Side-chain swaps in an antibody Fv against a polyketide cyclase/dehydrase

The target is a polyketide cyclase/dehydrase from Actinomycetes: MWQHEYTAETAAAPHAVWAVLSDLDHWTDWDTSMEAVALDGPFEVGGTVTMTPIGQEPIVSVITRIEPGRAYADRTGFGGAVLDFSHTLTALPNGGTRVVHRLEITGPDVDRLGPELGPMITEDFPEAMAALLARAERVA

The starting Fv, numbered sequentially along each chain, is: VH: QVQLVQSGAEVKKPGASVKVSCKASGYHFTHHFIHWVRQAPGQGLEWMGRISGGNGVAKYAPRLQDRVTMTRDTSTSTVYMELSSLRSEDTAVYYCARFQVAEEPYWGQGTTVTVSS VL: DVVMTQSPLSLPVTLGQPASISCKSSQSLRRRGGPSSLNWFQQRPGQSPRRLIYWALIRDSGVPDRFSGSGSGTDFTLKISRVEAEDVGVYYCMQTYQLPYTFGQGTRLEIK

The predicted pose of the binder on its target:
Amino acid sequence: MWQHEYTAETAAAPHAVWAVLSDLDHWTDWDTSMEAVALDGPFEVGGTVTMTPIGQEPIVSVITRIEPGRAYADRTGFGGAVLDFSHTLTALPNGGTRVVHRLEITGPDVDRLGPELGPMITEDFPEAMAALLARAERVA
Amino acid sequence: QVQLVQSGAEVKKPGASVKVSCKASGYHFTHHFIHWVRQAPGQGLEWMGRISGGNGVAKYAPRLQDRVTMTRDTSTSTVYMELSSLRSEDTAVYYCARFQVAEEPYWGQGTTVTVSS
Amino acid sequence: DVVMTQSPLSLPVTLGQPASISCKSSQSLRRRGGPSSLNWFQQRPGQSPRRLIYWALIRDSGVPDRFSGSGSGTDFTLKISRVEAEDVGVYYCMQTYQLPYTFGQGTRLEIK
């Protein structure tokens, strides 16, 4: 298994962070690696999301976790690799949130593909996290 | 067993139109783009455009935009490329292809279109 | 349009020797936090093209490890560590960074 995670904290409450994560219509506002993101039906575990990274073919991901205010996760396949992404939210005593953005790569070719793909995919985790949290902190 | 099977060779006169089909099997047709690439005799590759199997939205190379139309039929998992106002320089092998990140792309066998007077 | 320029256009190589093909784009093919959207294709005589390398660096499954890609941004290289008879053909780089997608002119690899 190849894995990487990035952790950041915000004064925003977990429900505010969740509101941004669960709004798939505006996913590209904070995840600028994506040209398009479209929910292909109901927002539920087992549902699919079509994601088109900039300059790439569409990728269909399967939603694996929906825990309002706590977690969103999805899974996609890349040849001999399986990519599991997650955002997990933990409430802080001060009312804010600790957010962990994690990628796990598994599958038959992980020994080759993990070291090659993982760093490239996760390079923008700090920037994407900062944009996510800035959007969550923007109180109406 | 992804397969892309194209329609047969065509001989056309200048000013005519040609419609090439590409029947897909062995994968979820609506989850992918199909691309069209042509190659004139002895020349390099030219990307013509792509179409979504899912929503049917097509994007074309600007050089060809006024003459090319791509459509798809989800019930038969088939993509069509139509090129109008044919010229002798449109003589080429026309390929459909499914590109894929992290997986080997699949190509049709090619369709030879000959434009001659 | 993004112009892709390959060199050399003709590459005669002795069997068992290395080969190197350059591809240069007229603009960066990489956004921050993303890979370079550069692909390498091989077209053997009389065959459809096949992809060897994607994201400038990553071999497709089943591609021999004697093929490797390098580079980022605007300057890219395909290397063959030891050329074999089956490697004869034309090699193309292709950008998928922005529409319209564009190919280099091709590099013809031949055994001398």

All structures and binding effects here are computed rather than measured, and are best read as plausible estimates.

1. Together, VH H35Y and VH A102S are predicted to leave binding about the same. H35 hydrogen-bonds to target E57, which the larger tyrosine only grazes, while serine rests against target F78 as alanine does. New contacts elsewhere, including a salt bridge from VL R59 to target D109, may offset the lost bond. The starting Fv remains the working design.

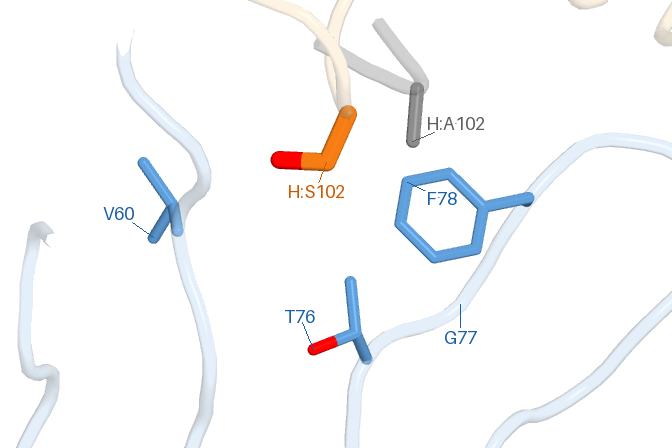
VH A102S near target V60, T76, G77 and F78, with the old side chain gray, the new one orange and target residues blue. In every panel, a dashed line is a polar contact in that particular model; the discussion ignores those that don't recur across predictions.

2. VL R32H, in CDR-L1, is predicted to strengthen binding and is kept. Arginine forms a salt bridge with E127 on a target helix, whereas histidine simply packs against it. Giving up a charge pair does not explain a gain, though the compact ring may be easier to accommodate.

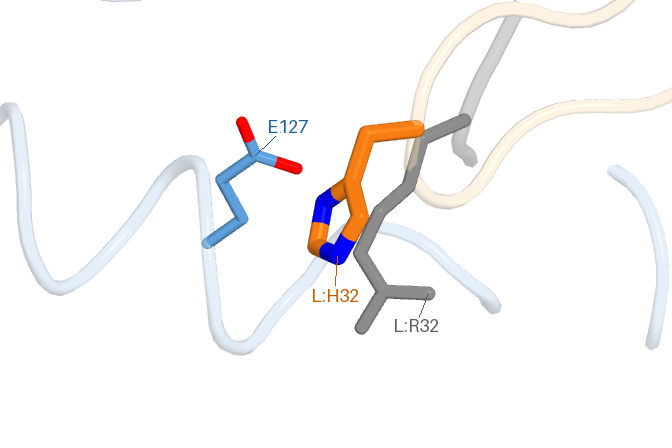
VL R32H beside target E127.

3. Pairing VH H32Y with VL H32K weakens predicted binding, and neither is kept. Tyrosine, like the histidine it replaces, only skims target P58. Lysine loses the packing on target E127 and finds no stable partner. The Fv also shifts, parting VH F33 from target T52 and E57, and neither swap can be blamed alone.

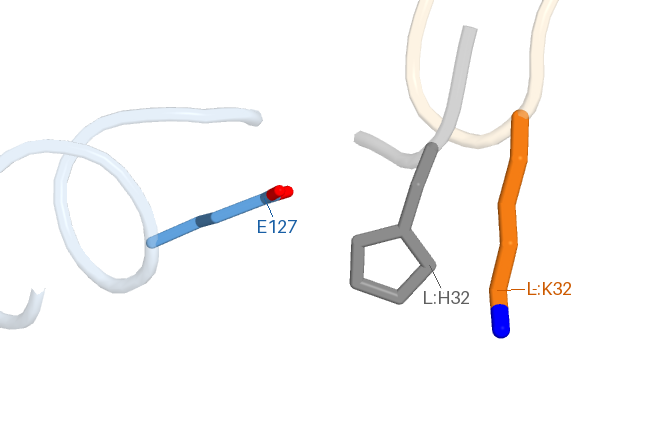
VL H32K with target E127.

4. The mutant carrying VH H31N and VL H32I is predicted to bind far more weakly and is dropped. Asparagine largely loses the contact that the VH H31 ring makes with target V60, while isoleucine lies against target E123 and D124 instead of E127. As the Fv moves, VH F33 leaves target T52 and VH V101 leaves target Q56.

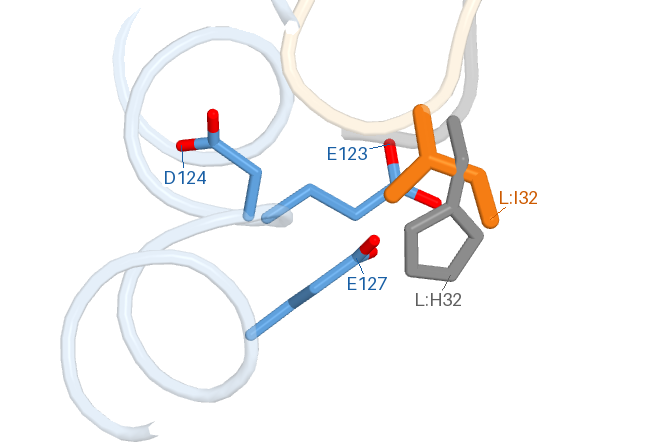
VL H32I with target E123, D124 and E127.

5. VH A102N, in CDR-H3, makes little difference to predicted binding. Alanine touches only target F78; asparagine also reaches I59 and hydrogen-bonds to T76 and the backbones of G77 and G79. An amide suits such polar groups along a strand, but the Fv shifts and loses other contacts, including VH H31 on target V60, perhaps cancelling the benefit. The working design is unchanged.

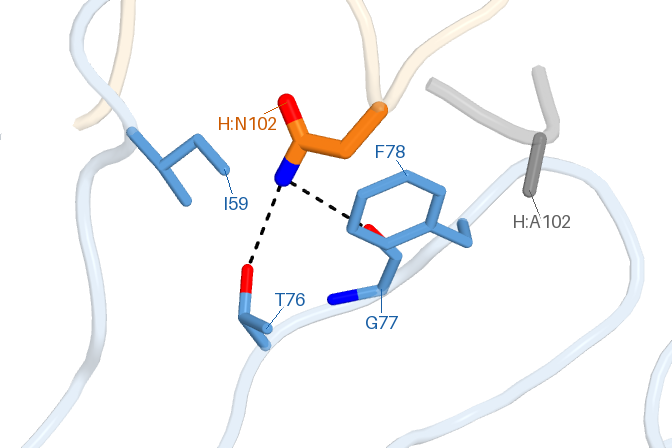
VH A102N among target I59, T76, G77 and F78.

6. Combining VH A102N with VL L57F is predicted to strengthen binding, and both enter the working design. Asparagine repeats the contacts just described, and phenylalanine in CDR-L2 takes over leucine's packing on target M120. Since A102N alone is neutral, L57F appears to make the difference, by itself or in concert with it. Its broader ring may better cover this hydrophobic helix surface.

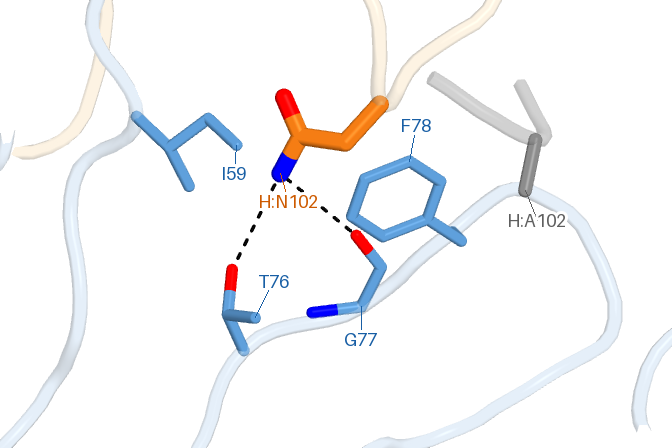
VH A102N in the double mutant, with target I59, T76, G77 and F78.

7. With VL T96L, in CDR-L3, predicted binding strengthens, so the swap is carried forward. Leucine keeps threonine's packing against target E57 but cannot hydrogen-bond to it, which offers no local explanation. The gain may come from the accompanying repositioning, which brings VH H28 onto target D40 and VH H31 onto target A38.

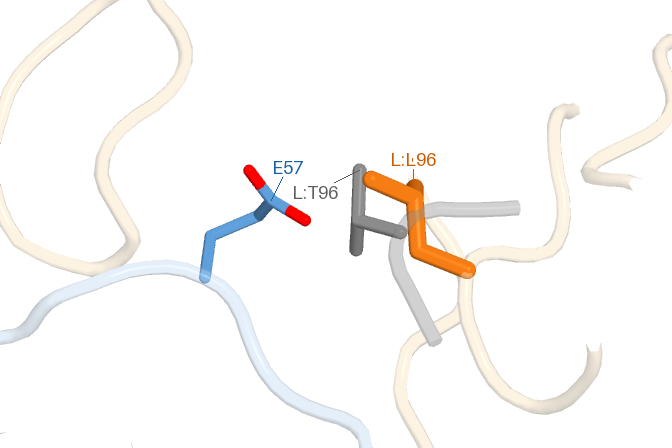
VL T96L beside target E57.

8. The reversion VL H32R is predicted to weaken binding. Histidine here packs against target E123 and D124 and hydrogen-bonds to E127. Arginine forms salt bridges with both glutamates, yet VH H28 and H31 lose their hold on target D40 and A38. Accommodating its long side chain may cost contacts across the interface, and histidine stays.

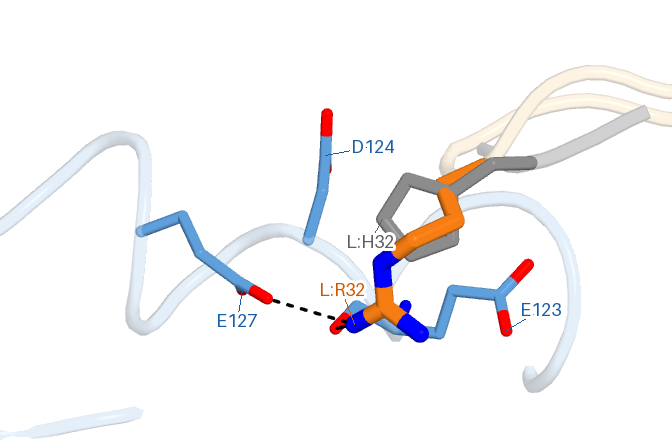
VL H32R facing target E123, D124 and E127.

9. A mutant combining VH F99H with VL G34S, S37F and Y54F has weaker predicted binding and is set aside. VH H99 still meets target E57, VL S34 keeps the backbone bond to target M120, and VL F37 gains packing on target Q56. VL F54 stays against target F78 but lacks the hydroxyl that bonds to the G79 backbone. That loss may matter, as may the lost bond from VH N102 to target T76, but no swap is isolated.

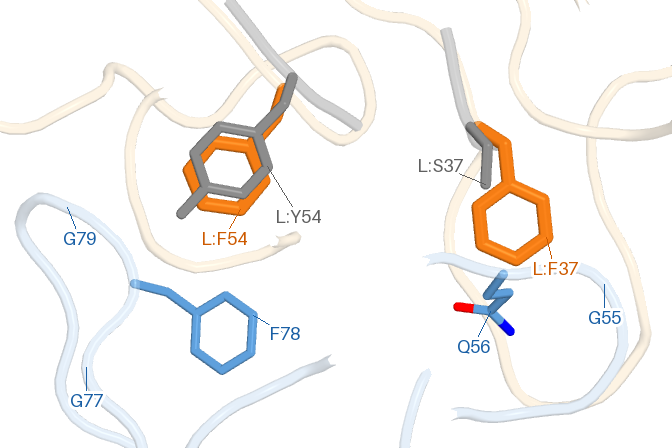
VL Y54F and S37F with target G55, Q56, G77, F78 and G79.

10. VH H28T and H32F, together with VL G34A and L96T, are predicted to strengthen binding, and all are adopted. VH T28 hydrogen-bonds to the side chain of target D40, where histidine bonds to its backbone. VH F32 extends histidine's contact with target P58 to T50 and V60, a largely nonpolar patch suited to a phenyl ring. In VL, A34 loses the backbone bond to target M120, and the restored T96 leaves target E57. The contacts suggest that the VH swaps drive the gain, but neither is tested alone.

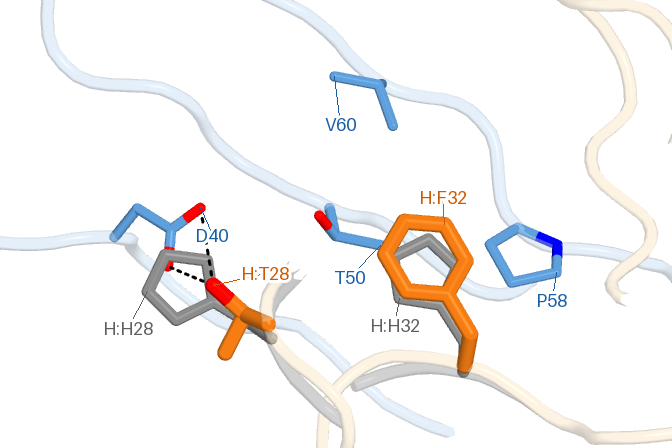
VH H32F and H28T with target D40, T50, P58 and V60.

11. Introducing VH H31W and VH F99W sharply weakens predicted binding, so both are discarded. H31 nestles against target A38, D40 and T50, whereas tryptophan makes no lasting contact, and neighboring VH T28, F32 and F33 also lose contacts. W99 keeps the packing on target E57 and adds a hydrogen bond. Excess bulk at VH 31 is therefore the likelier cause, though unproven.

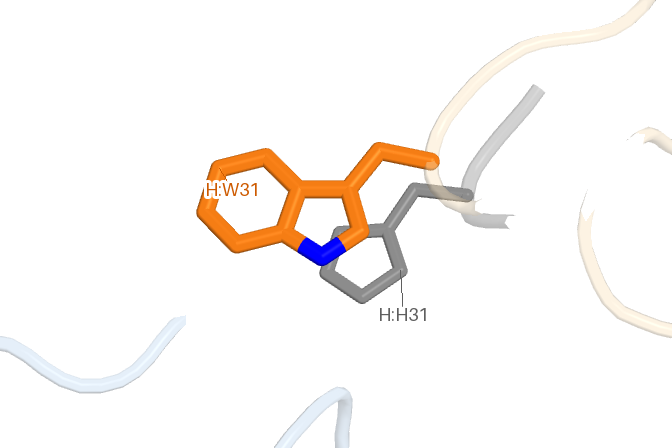
VH H31W, with no target residue near enough to be drawn.

12. VL H32I on its own leaves predicted binding essentially unchanged and is not adopted. Isoleucine gives up histidine's hydrogen bonds to target E123 and E127 but preserves the packing on E123 and D124, so those bonds seem dispensable. This casts suspicion on VH H31N in mutant 4, although the background differs.

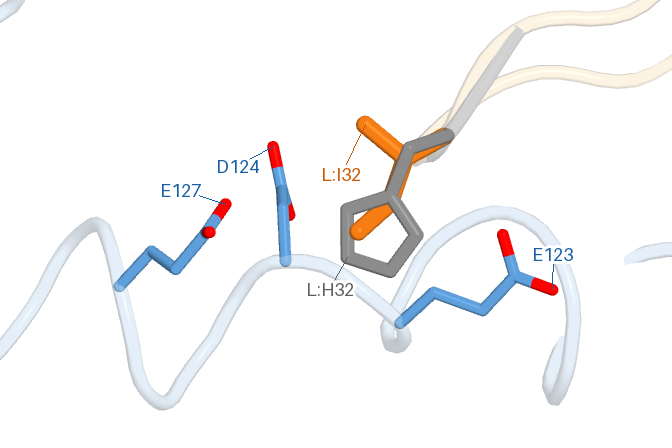
VL H32I as a single swap, beside target E123, D124 and E127.

13. The pair VH N102I and VL Y101H is predicted to weaken binding greatly and is not retained. Isoleucine cannot reproduce asparagine's hydrogen bonds to target T76 and the V60 backbone, and it only brushes F78 and L117. The shorter histidine loses tyrosine's hydrogen bond to target E57 and most of its packing. The Fv shifts and CDR-H1 loses contacts with target A38 and D40; either swap, or both, could be responsible.

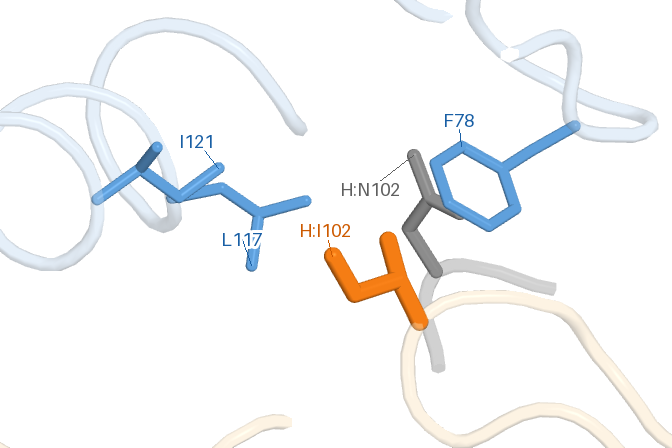
VH N102I with target F78, L117 and I121.

14. VL H32K alone has no clear effect on predicted binding, and the working design stands. Lysine keeps the packing on target E123 and D124 and replaces histidine's hydrogen bonds with a salt bridge to E127. Positive charge thus seems tolerated but unrewarded, and arginine's poorer showing may reflect its shape.

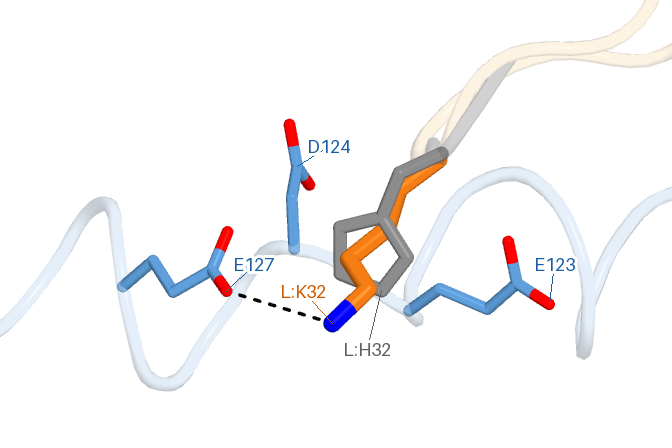
VL H32K as a single swap, beside target E123, D124 and E127.

The best design is mutant 10, which is predicted to bind far more strongly than the start. It differs by VH H28T, H32F and A102N and by VL R32H, G34A and L57F.

Its sequence is: VH: QVQLVQSGAEVKKPGASVKVSCKASGYTFTHFFIHWVRQAPGQGLEWMGRISGGNGVAKYAPRLQDRVTMTRDTSTSTVYMELSSLRSEDTAVYYCARFQVNEEPYWGQGTTVTVSS VL: DVVMTQSPLSLPVTLGQPASISCKSSQSLRRHGAPSSLNWFQQRPGQSPRRLIYWAFIRDSGVPDRFSGSGSGTDFTLKISRVEAEDVGVYYCMQTYQLPYTFGQGTRLEIK

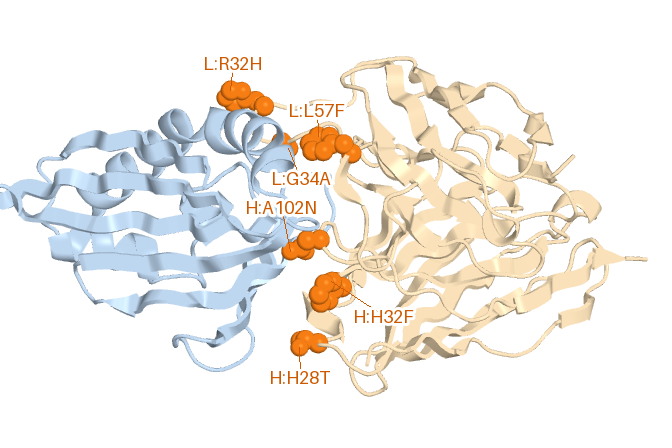
The final complex, with the target pale blue, the Fv pale orange and side chains that differ from the start as orange spheres.

Against this target, the predictions favor hydrophobic packing bordered by well-placed polar groups. In CDR-H1, they favor a small hydrogen-bonding residue at VH 28 for target D40, histidine at VH 31, and phenylalanine at VH 32 over target T50, P58 and V60. Target E57 is met by polar partners, VH H35, VH R50 and VL Y101, while the amide of VH N102 and the hydroxyl of VL Y54 bond along target T76 to G79. Aromatic and aliphatic side chains, VL W55, F57 and I58, cover the patch formed by target F78, L113 and L117. Facing the target's acidic E123, D124 and E127, VL 32 does about equally well with histidine, isoleucine or lysine.

The predictions disfavor arginine at VL 32, despite its salt bridges. Less certainly, because the evidence comes from combined swaps, they also disfavor asparagine or tryptophan at VH 31 and loss of the hydrogen bonds made by VH N102, VL Y54 and VL Y101.